The target is a DUF7344 domain-containing protein from Halorussus.

Target sequence: MADHSTEPPTDDSARVDAVFGAVSNPRRRYALYYLSDRGATDVETLSTVVAGWARTRADPSAVVTPEDREDVRVSLHHTHLPRLEREGFVRYDRETGEVELAEMPDLLETVLTRSLDQRRRETGPGSRRSSDWHDSKTDDAP

Starting binder sequence: SSEERRRRIIEEIEKLEEKFEEEAEENAGNPDFDYGEEIDQLYILKAIFEIAEETGDEIIEEKIEKFLKALAN

Predicted starting complex, target first:
Amino acid sequence: MADHSTEPPTDDSARVDAVFGAVSNPRRRYALYYLSDRGATDVETLSTVVAGWARTRADPSAVVTPEDREDVRVSLHHTHLPRLEREGFVRYDRETGEVELAEMPDLLETVLTRSLDQRRRETGPGSRRSSDWHDSKTDDAP
Amino acid sequence: SSEERRRRIIEEIEKLEEKFEEEAEENAGNPDFDYGEEIDQLYILKAIFEIAEETGDEIIEEKIEKFLKALAN
């Protein structure tokens, strides 16, 4: 049908920018994944979870150190949680350390859900490529 | 034009995926190289593009192209 046809474009562009901004950084992205599952947490727990995901993604045998957690906590406290709060995606109480998921736009929720689904498809036995996301791909000789 | 843009996006995502795979092979055993973030970026791009295809949302497609152009530089 018509592509949403007659409405002014500016608010939609800003909302898309906010979603890209939110998921473009690994620490923000992992925080949102966790909050989407839990609804609420505290910054200390979140720091541990985010550090764990970042560390074990690169090396499954890696051990998260106290320094890893502190680096994540500093960036969440000073940069990432304030940014997510400014966009309206979380509420962060700096005094108590409580972090709560706020109203997440449908686009952001769908992006988070589907990116996890892409990950599951990619991590099947021996996969090095996304084979399921695009079935019309042809094997081509250049 | 909209179909041409989607084809460009698919081609660019596939080129980026091949580039990341080559970098991962070249950096195998390098503890300072984190291939995982590049893979996560691909998961995000594929998810957003699937949404754009389903909705026909040209704003999302335009933002994808802008993002891909920034990654290429």

All structures and binding effects described here are predicted by computation, not measured.

## Step 1: I10M, E14Q, F67I

In the binder, I10 rests against target H134, E14 grazes it, and F67 contacts target F20. Of the parent sequence and this variant, the parent is by far the better predicted binder. I67 still meets F20, but the pose shifts, M10 and Q14 make no lasting contact, and binder I13, K46 and F49 leave target W133. Losing the W133/H134 patch probably matters, though no single substitution can be blamed.

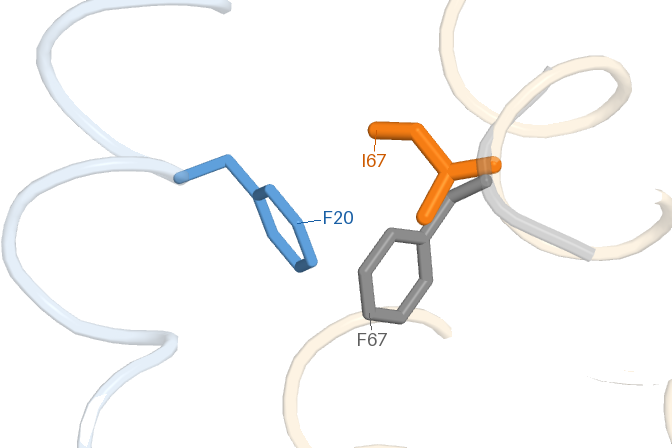
F67I beside target F20, with the old side chain gray, the new one orange and target residues blue. Only one of the repeated predictions is pictured each time, with dashes for its possible hydrogen bonds; some don't hold up in repeat predictions, and the text doesn't count them.

## Step 2: T55Y, G56Y, I60T

T55 and G56, where binder helix 2 ends, have no stable target contact, while I60 lies against target V16 and L107. The variant's predicted hold is much weaker, and no reliable pose emerges. Threonine may suit the hydrophobic patch poorly, or the tyrosines may disrupt the turn.

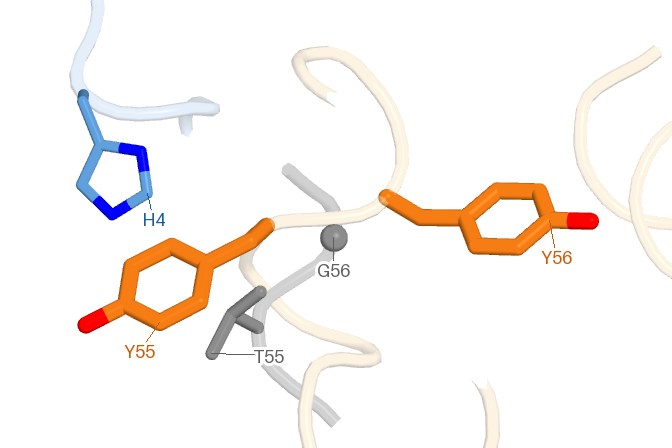
T55Y and G56Y near target H4, with the variant overlaid on the parent's pose.

## Step 3: I13E, Y43F

Binder I13 contacts target W133, and Y43 lies along Q118, R119 and E122. The variant is predicted to bind worse. F43 loses R119, E13 leaves the interface, and binder I10 and F49 release H134 and W133, respectively. A carboxylate is plausibly a poor partner for the tryptophan ring, although Y43F may contribute.

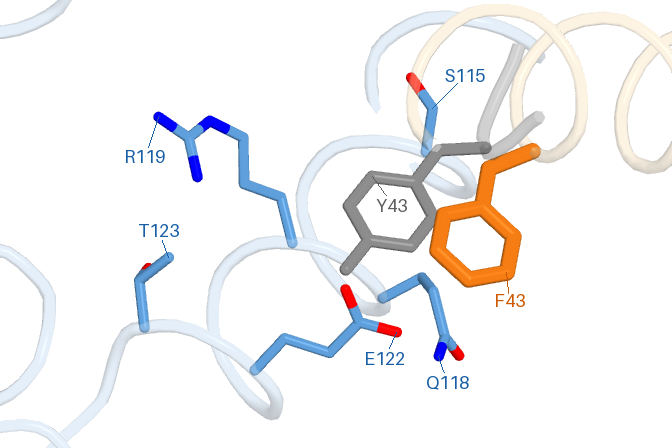
Y43F with target S115, Q118, R119, E122 and T123.

## Step 4: Y43A, D57S

Binder Y43 touches target Q118, R119 and E122, whereas loop residue D57 has no consistent partner. The variant is predicted to be affinity-enhancing and becomes the parent sequence. A43 keeps Q118 and R119, and S57 stays off the interface. A small side chain may fit more easily among these long polar residues, but the effect of D57S cannot be separated.

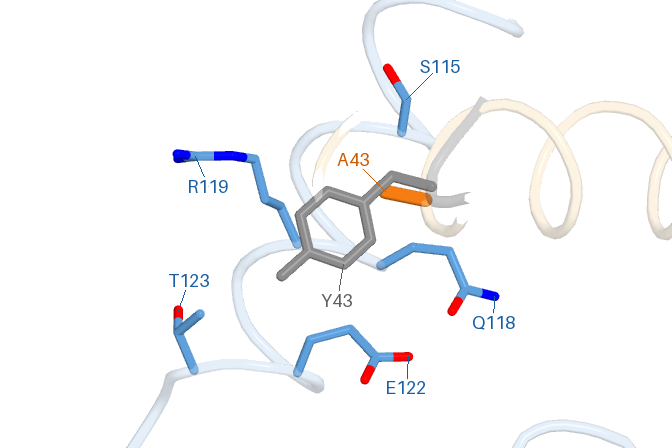
Y43A with target S115, Q118, R119, E122 and T123.

## Step 5: I59E

I59, in binder helix 3, covers target D12, S13 and V16. Predicted affinity falls relative to the parent sequence. E59 hydrogen-bonds to S13 but gives up D12 and V16, and binder I60 loses L107. The hydrogen bond apparently cannot repay the lost nonpolar packing, and D12 may repel the glutamate.

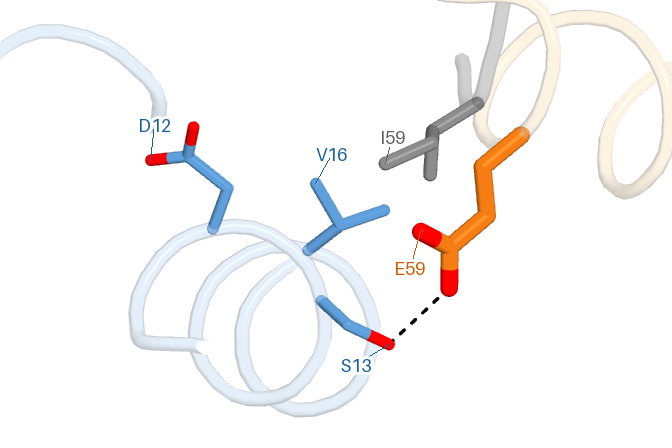
I59E with target D12, S13 and V16.

## Step 6: K63R

Binder K63 hydrogen-bonds to target S13, lies across V16 and F20, and forms a salt bridge with D17. As a result of K63R, predicted affinity increases, and the substitution is carried forward. R63 loses S13 but retains the others and now also packs against D17. Its broad guanidinium group may engage the aspartate better while its stem covers the hydrophobic neighbors.

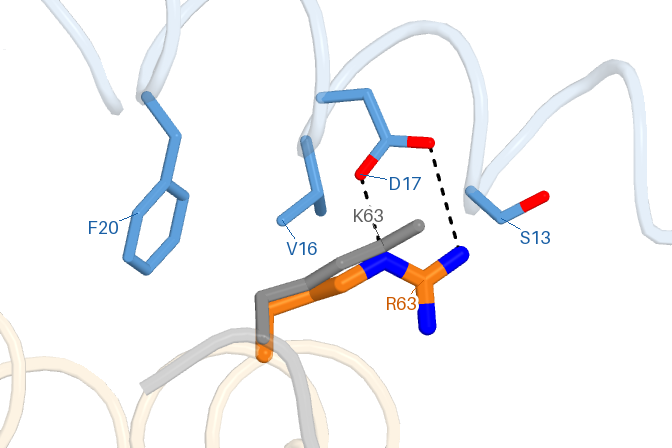
K63R with target S13, V16, D17 and F20.

## Step 7: D40Y, E50T, E53G

In binder helix 2, D40 pairs with target R57, E50 brushes R114 and W133, and E53 hydrogen-bonds to H134. The parent sequence is the far better predicted binder of the two. Y40 lies against R29 and R119 without a salt bridge, T50 remains marginal, and G53 loses H134. Removing acids from an arginine-rich interface is a likely cost, and glycine may also loosen the helix.

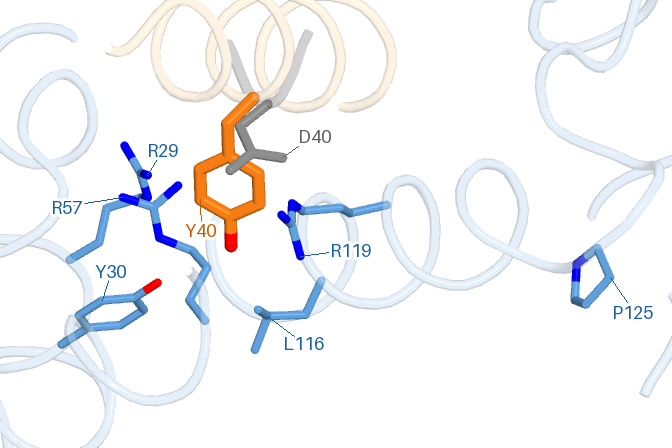
D40Y among target R29, Y30, R57 and R119.

## Step 8: E14K

E14, in binder helix 1, only skims target S130. The variant's predicted hold is essentially unchanged, and the parent sequence stays. K14 contacts H134 and hydrogen-bonds to its backbone. Such a peripheral bond may be worth little in competition with water.

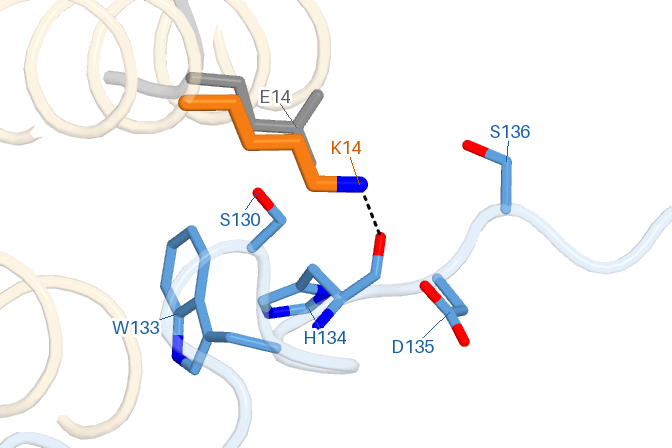
E14K near target S130, W133 and H134.

## Step 9: I59R

Binder I59 sits against target D12, S13 and V16. The variant is predicted to bind worse. R59 touches only S13. Since either charge is unfavorable here, the position probably needs compact hydrophobic packing.

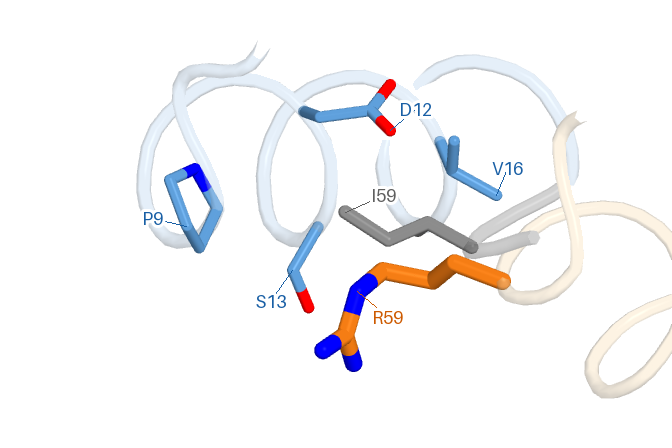
I59R with target P9, D12, S13 and V16.

## Step 10: F33R, G36F, I44L

Binder loop residue F33 has no regular partner. In helix 2, the G36 backbone hydrogen-bonds to target R57, and I44 touches R29. The variant is predicted to be affinity-enhancing and becomes the parent sequence. F36 rests on R57 and A58, L44 reaches V23 as well as R29, and R33 stays free. Added nonpolar contact, perhaps including ring stacking on arginine, could explain the gain, but no substitution is isolated.

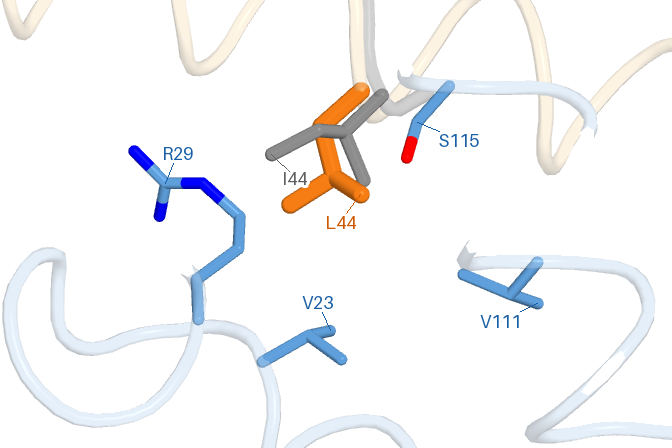
I44L with target V23, R29, V111 and S115.

## Step 11: N30D, D32L

Binder loop residues N30 and D32 make no persistent target contact. Predicted affinity falls. The replacements make none either, yet binder E37 loses its salt bridge to R29 and F67 leaves F20, while I39 gains R119. The effect seems indirect, and the contacts do not reveal its cause.

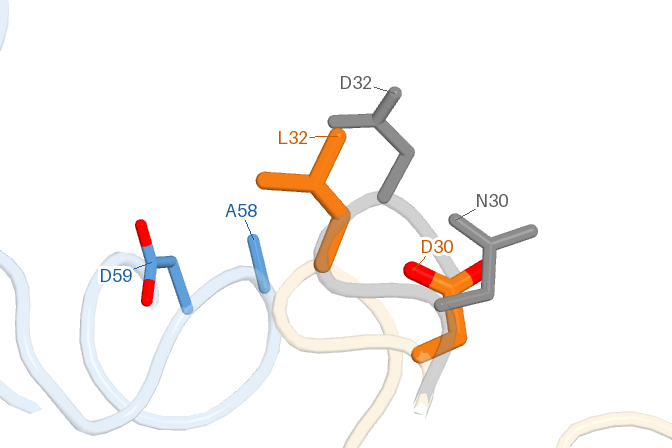
N30D and D32L near target A58 and D59, with the old binder overlaid on the new pose.

## Step 12: P31E, I39L

Neither binder P31, in the loop, nor I39, in helix 2, reliably touches the target. Predicted affinity holds, and the parent sequence is retained. E31 stays clear, L39 grazes target E122, and binder E37 loses its salt bridge to R57. Both positions appear peripheral enough to tolerate these substitutions.

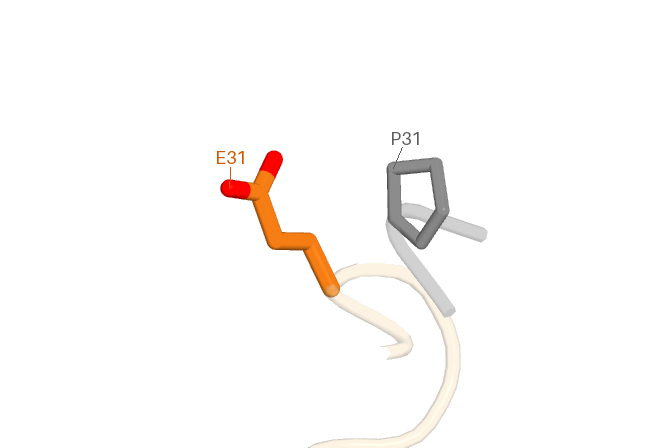
P31E, with no target residue close enough to draw.

## Step 13: Q41N, I59R, F67M

Binder Q41 brushes target S24, I59 covers D12, S13 and V16, and F67 contacts F20 and S24. The parent sequence is predicted to be much the better binder. N41 hydrogen-bonds to R29, but R59 keeps only S13 and M67 only F20. Binder E37 loses its salt bridges to R29 and R57, and I60 leaves L107. These losses probably compound the cost of I59R.

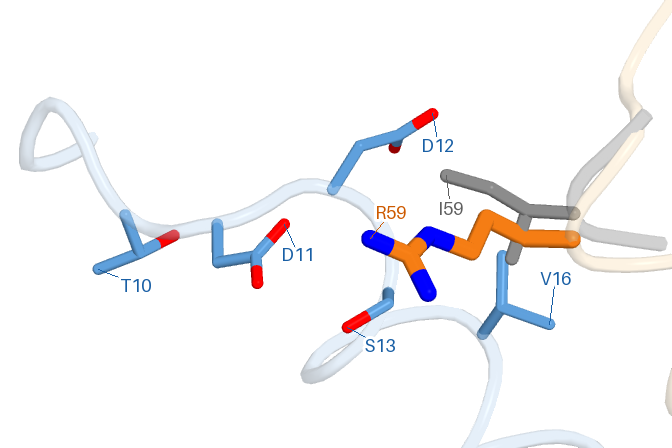
I59R near target D12, S13 and V16.

## Step 14: I39L, Q41N, I48L

Binder I39 has no settled partner, Q41 skims target S24, and I48 nestles against F20 and V111. The variant's predicted hold is weaker. L48 keeps these partners, L39 grazes E122, and N41 again bonds to R29. Binder E37 again loses R29 and R57, while E50 trades W133 for Q118. N41 may compete with E37 for R29, although an effect of I48L is not excluded.

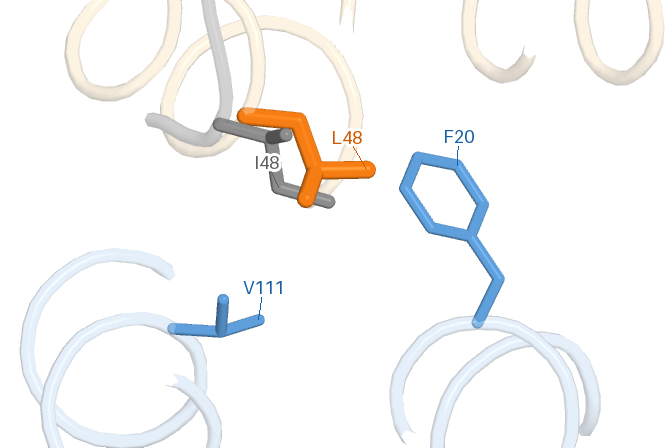
I48L with target F20 and V111.

## Step 15: F49M

F49, in binder helix 2, contacts target W133 and H134. The variant is predicted to bind worse. M49 keeps only W133, and the far end of the helix rearranges, with binder E37 losing its salt bridges and F36 exchanging A58 for W53. A flat ring probably supports this aromatic patch better than a flexible methionine.

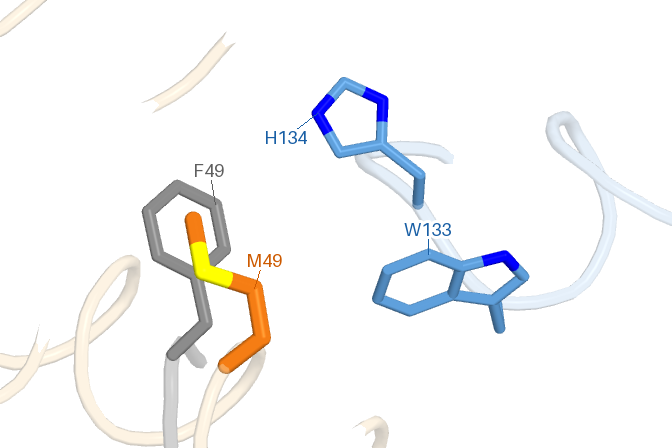
F49M with target W133 and H134.

## Step 16: L44S, A47I

Binder L44 lies against target V23 and R29, and A47 against R114 and S115. The variant is predicted to be strongly affinity-lowering. S44 swaps its packing for a hydrogen bond to Y33, while I47 keeps the same partners. Binder F36 loses A58, and E37 loses R29. Serine may leave a cavity, and isoleucine may crowd a close approach between helices.

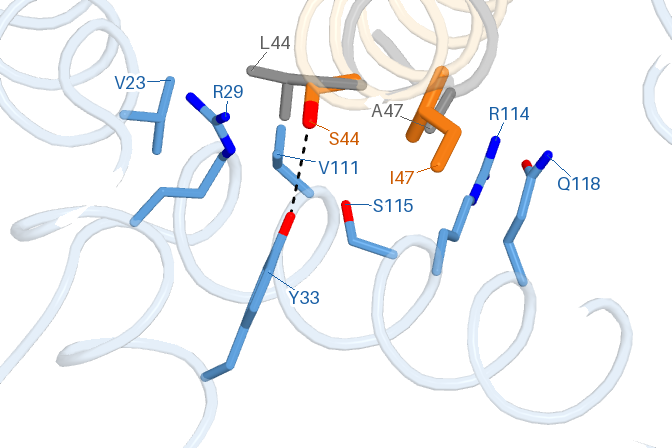
L44S and A47I with target V23, R29, Y33, R114 and S115.

## Step 17: I59R

In the current parent sequence, I59 still covers target D12, S13 and V16. Predicted affinity falls with this substitution, as it did earlier. This time R59 touches S13 and V16 and forms a salt bridge with D17. Even that pairing seems unable to replace the fit of isoleucine, perhaps because binder R63 already engages D17.

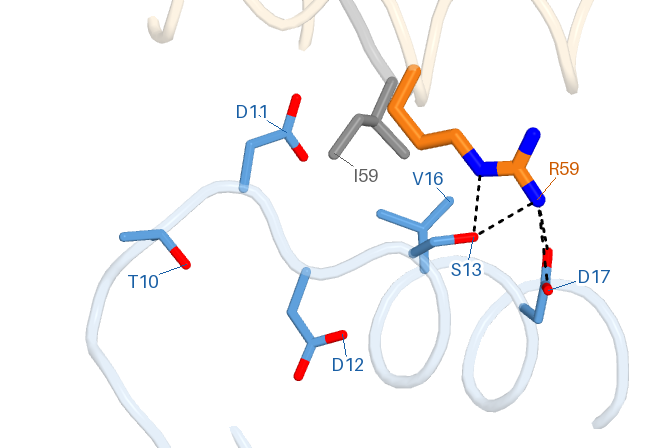
I59R with target D12, S13, V16 and D17.

## Step 18: E37D, A43Y

Binder E37 rests on target P26 and forms salt bridges with R29 and R57, while A43 lightly touches Q118, R119 and E122. Predicted affinity decreases. D37 keeps P26 and R57 but loses R29, and Y43 contacts R119, E122 and T123. Aspartate may be too short to span the arginines, and a cost from restoring tyrosine would agree with step 4.

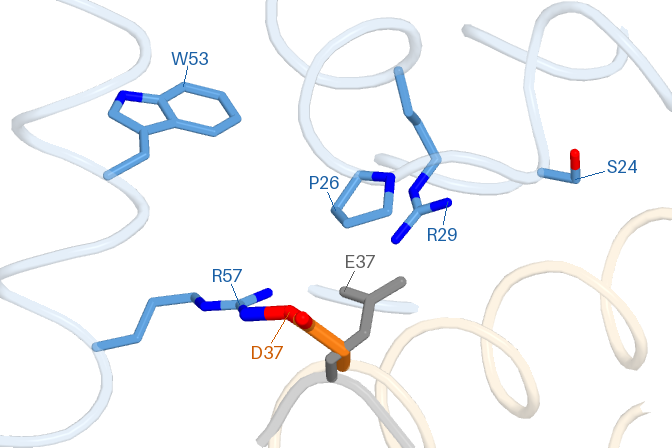
E37D with target S24, P26, R29, W53 and R57.

## Final design

The best design is the step 10 variant, which carries F33R, G36F, Y43A, I44L, D57S and K63R. It is predicted to bind far better than the starting sequence, with a confidently modelled interface.

Final binder sequence: SSEERRRRIIEEIEKLEEKFEEEAEENAGNPDRDYFEEIDQLALLKAIFEIAEETGSEIIEERIEKFLKALAN

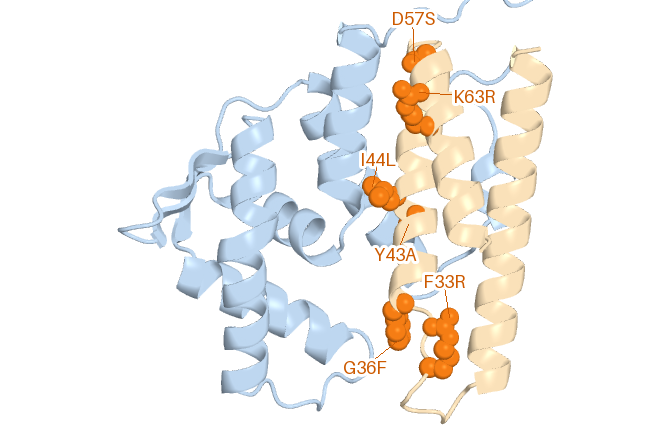
The final complex, with the target pale blue, the binder pale orange and side chains that differ from the start as orange spheres.

The predictions favor a hydrophobic center, with binder L44, I48 and I51 covering target V23, F20 and V111, and I59, I60 and F67 extending over V16, L107 and F20. Binder I10, I13 and an aromatic F49 hold the W133/H134 patch. Around this core, acidic E37, D40 and E54 meet the target's R29, R57, R119 and R114, while R63 pairs with D17. The favored designs also have a ring at binder position 36 and small residues at 43 and 47, though these were tested only alongside other substitutions.

The predictions argue against charge at binder position 59 and methionine at 49. Less directly, they disfavor polar residues at 13, 44 and 60, replacing F67, and shortening or removing the acids at 37 and 40. New hydrogen bonds that come at the expense of packing or salt bridges bring no predicted gain.